# A nanobody against a Methanospirillum DUF5659 protein

The starting design is a nanobody (VHH) that meets its target, a DUF5659 domain-containing protein from Methanospirillum, largely through CDR2 and CDR3. All structures and outcomes here are computed predictions, and none comes from an assay.

Target: MNILKRKRTSKCTSGALVHEYTLSEPVDMSFIGLLGSFGSVEKKVMGDLVMFTFQKDEWFTLKGMSDDPIFYTTCQKSDSKAAEEFIDNLLTTYNNQQQEDGSGV

Starting design: QVQLQESGGGLVQPGGSLRLSCSASGSGVEFFSMGWYRQALGKQRELVANILRSGRTIYIDSVKGRFTISRDNAKNMVYLQMNSLKPEDTAVYFCNALDLAFFSFDEEYGYWGQGTQVTVSS

Residues are numbered sequentially along each chain, not by an antibody scheme. The binder's CDR3 lies across the target's strands around Met51, Lys63 and Tyr72 and reaches a loop at Lys11. CDR2 meets the target loop at Asp67 and Asp68. Each mutant is built on the running best and compared with it.

## CDR3 and the target's strands

Q: Is the pair D99Q and F105D predicted to favour binding or disfavour it?

A: To disfavour it, so neither is kept. Binder Asp99 forms a salt bridge with target Lys11, and Phe105 rests on target Glu42 to Lys44 and Met51 to Thr53. Neither new residue finds a steady contact, and the pose shifts. Either replacement could be responsible.

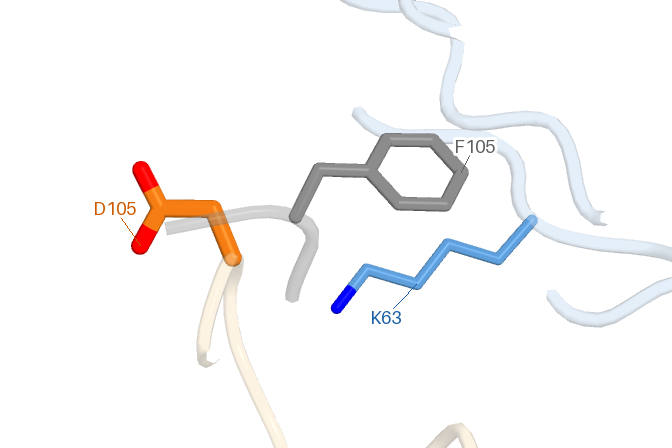
F105D near target Lys63, with the old binder laid onto the new pose, the old side chain gray, the new one orange and target residues blue. Each close-up shows one of several predicted models, with close polar atoms joined by dashes; the text counts only contacts that most of the models share.

Q: With F102L, does the modelled binder hold the target any differently?

A: Yes, it holds on better and becomes the running best. Leucine keeps phenylalanine's contacts with target Lys11 and Thr13 but loses Val18, while binder Ala101 gains target Lys11. The smaller side chain may let the loop settle closer.

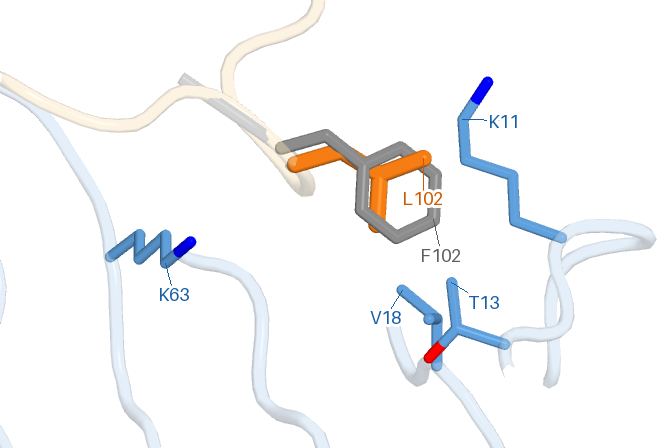
F102L with target Lys11, Thr13, Val18 and Lys63.

Q: Does L100V give the target a stronger predicted partner?

A: Yes, a stronger one, and it is carried forward. In the running best, binder Leu100 touches only target Tyr72, whereas valine also meets Gly64 and Met65. A compact nonpolar group seems to fit this surface more snugly.

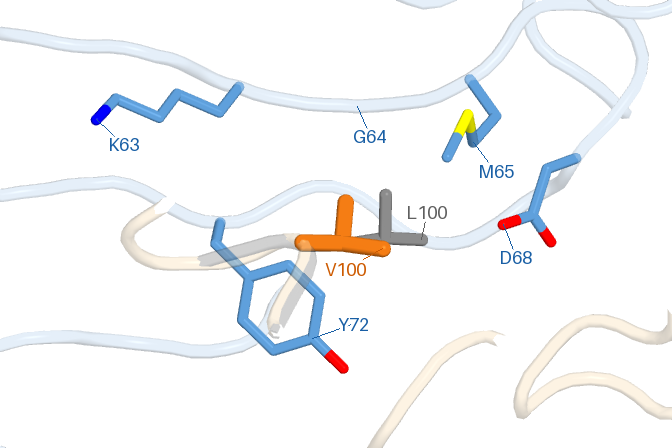
L100V with target Gly64, Met65 and Tyr72.

Q: If we introduce A101P, should we expect the binder to improve?

A: No, expect a decline, so alanine stays. Proline touches target Lys11 and Tyr72 just as alanine does. Binder Phe31 gains contacts, but Val100 loses target Gly64 and Met65. In this setting, the rigid ring may displace its neighbour.

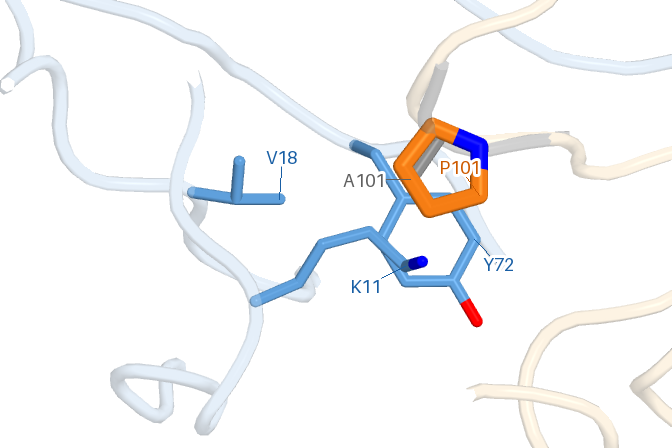
A101P with target Lys11, Val18 and Tyr72.

## CDR1, CDR2 and the neighbouring CDR3

Q: Do F32L and R53Y together favour predicted binding?

A: They disfavour it strongly and are dropped. Binder Phe32 only grazes target Lys11, and leucine has no steady contact. Tyrosine gives up Arg53's salt bridge with target Glu20 and merely brushes Glu20, Ile70 and Tyr72. The binder also loses packing on target Leu49 and Pro69. The replacements' separate effects are unknown.

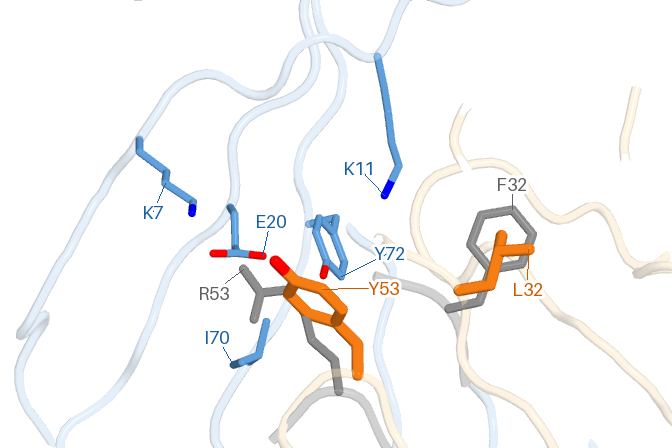
R53Y and F32L with target Lys11, Glu20, Ile70 and Tyr72.

Q: Does I58V change the binder's modelled hold?

A: Not really, so isoleucine stays. Both side chains touch target Asp48, and valine adds Leu49. The site seems to tolerate either branched, nonpolar residue.

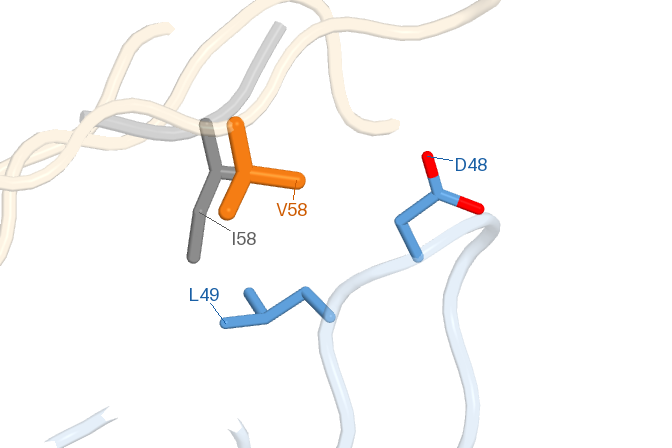
I58V with target Asp48 and Leu49.

Q: Do R53I and A101P make a stronger predicted partner than the running best?

A: Yes, and both are kept. Binder Arg53 pairs with target Glu20 but lies near the like-charged Lys7. Isoleucine instead rests on target Ile70, with a backbone hydrogen bond to Asp68. Pro101 now reaches target Val18, and binder Phe31 gains Thr9, Lys11 and Tyr72. Since A101P alone fares worse, R53I makes the difference, by itself or by accommodating the proline.

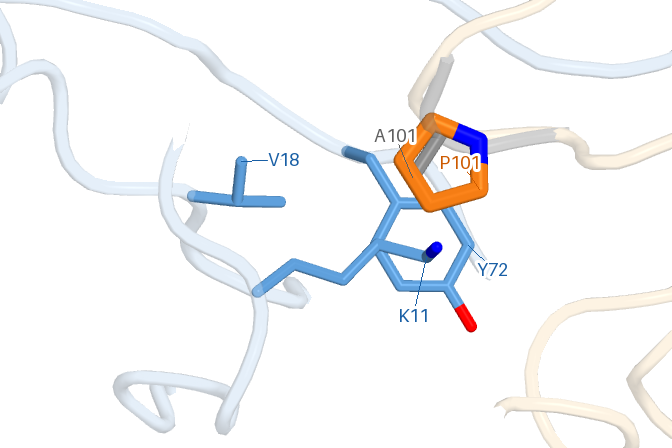
A101P with target Lys11, Val18 and Tyr72.

## CDR3 beside the target's Glu42 to Lys44

Q: Should we expect F105D alone to improve the binder?

A: No, expect a decline, so phenylalanine stays. Aspartate makes a backbone hydrogen bond to target Lys44 but leaves the patch from Met51 to Thr53. It also sits against target Glu42, where repulsion between like charges is a plausible cost.

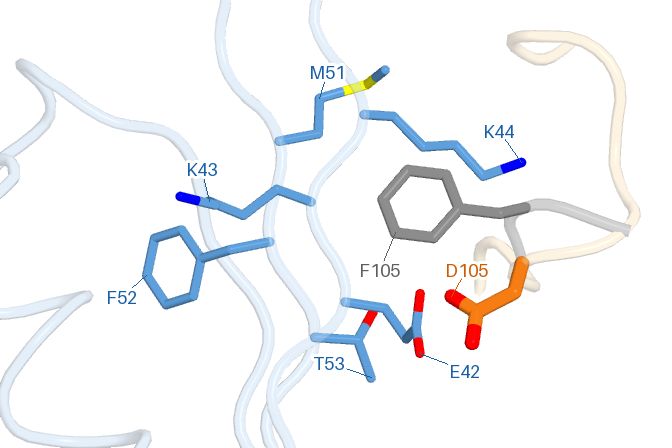
F105D with target Glu42 to Lys44 and Met51 to Thr53.

Q: Are S104T and G110E predicted to favour binding or disfavour it?

A: To favour it, and both join the running best. Neither serine nor threonine at binder position 104 has a steady target contact. Unlike glycine, Glu110 brushes target Lys44, which binder Tyr109 leaves. These contacts do not explain the gain.

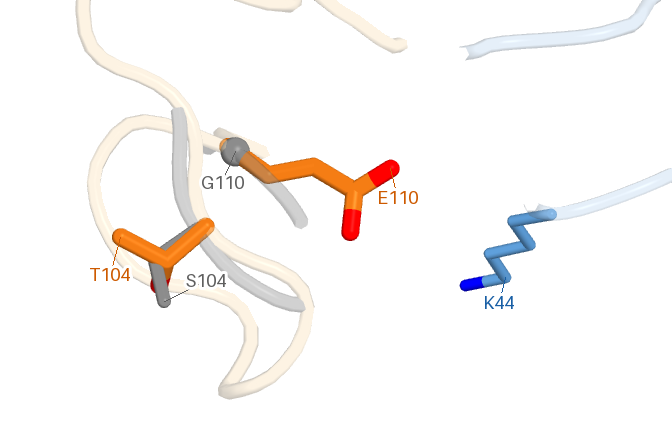
G110E and S104T with target Lys44.

## Around the target's Lys11, Tyr72 and central strands

Q: With F31D and L102R, does the modelled hold change?

A: Yes, it loosens, and both are dropped. Binder Asp31 gains a salt bridge with target Lys11 but loses phenylalanine's contact with Thr9. Arg102 leaves target Thr13 and hydrogen bonds to the backbone of Lys11, bringing positive charges together. The new polar bonds may not repay the lost packing and the repulsion.

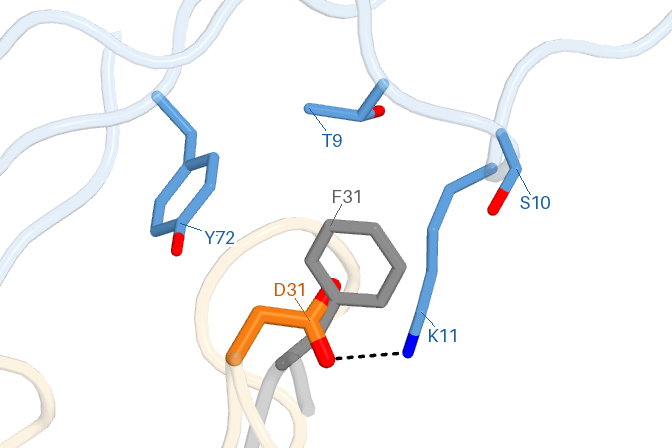
F31D with target Thr9, Ser10, Lys11 and Tyr72.

Q: Do D99N and F103A give the target a stronger predicted partner?

A: No, a far weaker one, so neither is kept. Neutral Asn99 loses aspartate's salt bridge with target Lys11. Ala103 loses phenylalanine's packing on target Met51, Phe52, Thr53 and Lys63, along with the backbone hydrogen bond to Lys63. Both losses could matter.

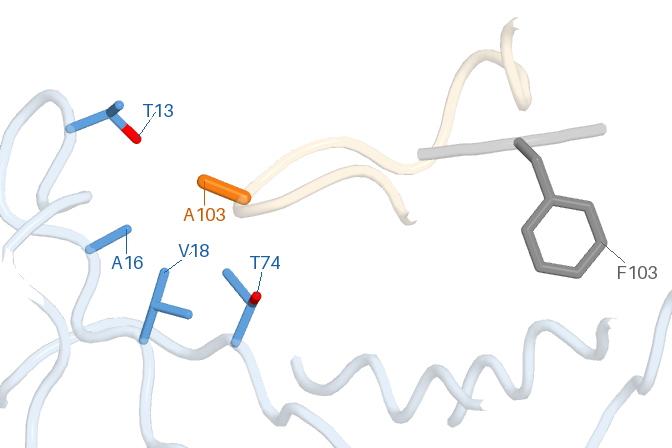
F103A with target Thr13, Ala16, Val18 and Thr74, the old binder laid onto the new pose.

Q: Should we expect improvement from P101A and E110D?

A: No, expect a decline, and the running best stands. Alanine keeps target Lys11 and Tyr72 but loses proline's contact with Val18. The shorter Asp110 no longer brushes target Lys44. Proline may suit this version of the loop, though its effect is not isolated.

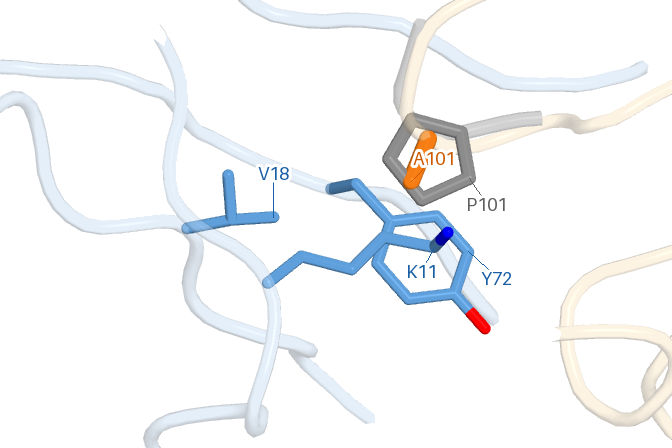
P101A with target Lys11, Val18 and Tyr72.

Q: Do F31R and I53V favour predicted binding?

A: They disfavour it strongly and are discarded. Binder Arg31 loses target Thr9 and Tyr72, keeping only the positively charged Lys11. Val53 leaves target Ile70 and just skims Glu20 and Tyr72. Thinner nonpolar packing at either site could be the cause.

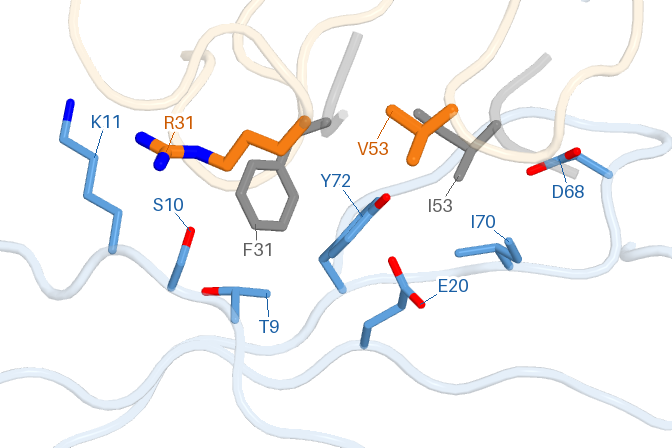
F31R and I53V with target Thr9, Lys11, Glu20, Ile70 and Tyr72.

Q: With S33V and F103W, does the modelled binder hold on differently?

A: Yes, it loses much of its hold, so both are dropped. Binder Val33 touches target Met65, as serine does. Trp103 keeps target Met51 and the backbone bond to Lys63, but trades packing on Phe52, Thr53 and Lys63 for Lys44. The larger ring may fit poorly, although valine could also contribute.

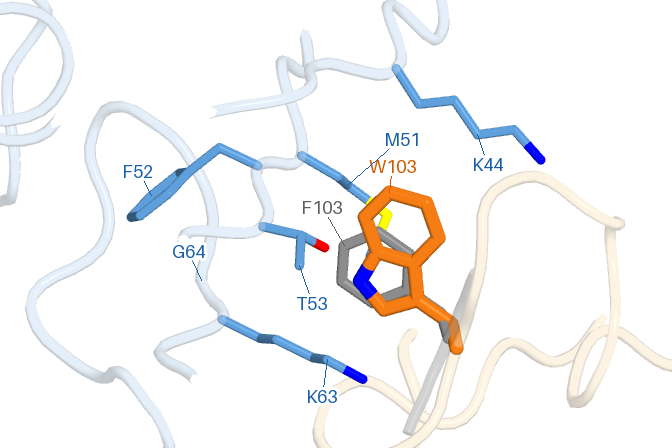
F103W with target Lys44, Met51, Phe52, Thr53 and Lys63.

Q: Does V100I make a stronger predicted partner?

A: No, a weaker one, so valine stays. Both meet target Gly64, Met65 and Tyr72, while binder Ile53 moves from target Ile70 to Tyr72. Leucine also trails valine here, which suggests that room is limited.

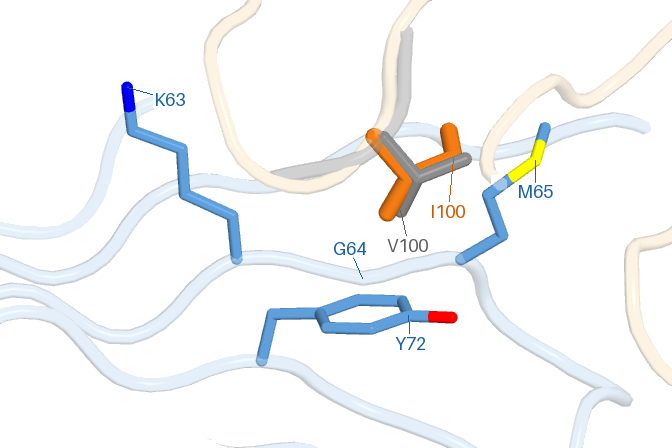
V100I with target Gly64, Met65 and Tyr72.

Q: If we introduce F105L, should we expect improvement?

A: No, expect no meaningful change, and phenylalanine stays. Leucine keeps target Glu42 and Lys43 but loses Lys44 and Met51 to Thr53. Aspartate's poor showing here therefore seems to owe more to its charge than to the missing ring.

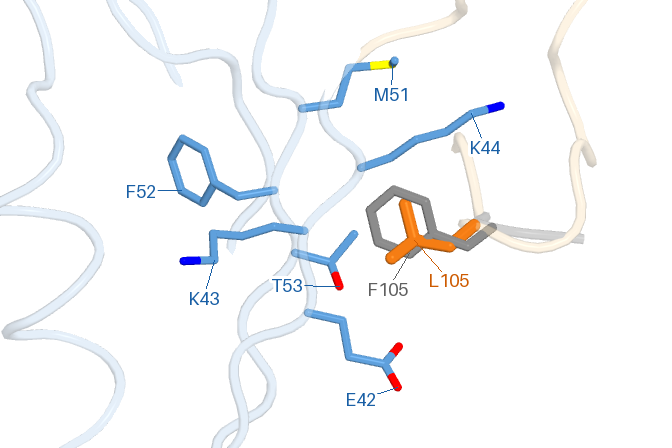
F105L with target Glu42 to Lys44 and Met51 to Thr53.

## The whole interface

The best design carries R53I, L100V, A101P, F102L, S104T and G110E. It is predicted to bind far better than the start, with a confidently modelled interface.

Final design: QVQLQESGGGLVQPGGSLRLSCSASGSGVEFFSMGWYRQALGKQRELVANILISGRTIYIDSVKGRFTISRDNAKNMVYLQMNSLKPEDTAVYFCNALDVPLFTFDEEYEYWGQGTQVTVSS

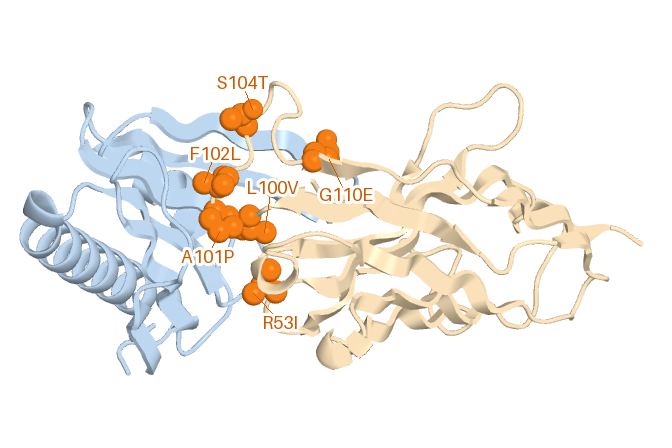
The final complex, with the target pale blue, the binder pale orange and the side chains that differ from the start as orange spheres.

The predictions favour closely fitted nonpolar side chains in CDR3. These are valine at binder position 100, against target Gly64, Met65 and Tyr72, and leucine at 102, against target Lys11 and Thr13. Position 105 takes phenylalanine or leucine beside target Glu42. Pro101 is favoured only in company with Ile53, which rests on target Ile70.

Binder Phe103 on the target's central strands, Phe31 on its Tyr72 and Asp99 paired with its Lys11 look worth keeping, though each is only ever replaced alongside another residue. Thr104 and Glu110 help as a pair for unclear reasons. Throughout CDR2's contact with the target's Asp67 and Asp68 loop, the best design retains polar Ser54 and Arg56, which remain untested.

The predictions argue against extra bulk at binder position 100 and an acid at 105. More tentatively, they also disfavour charged residues at 31 and 102, and a much smaller or larger side chain at 103.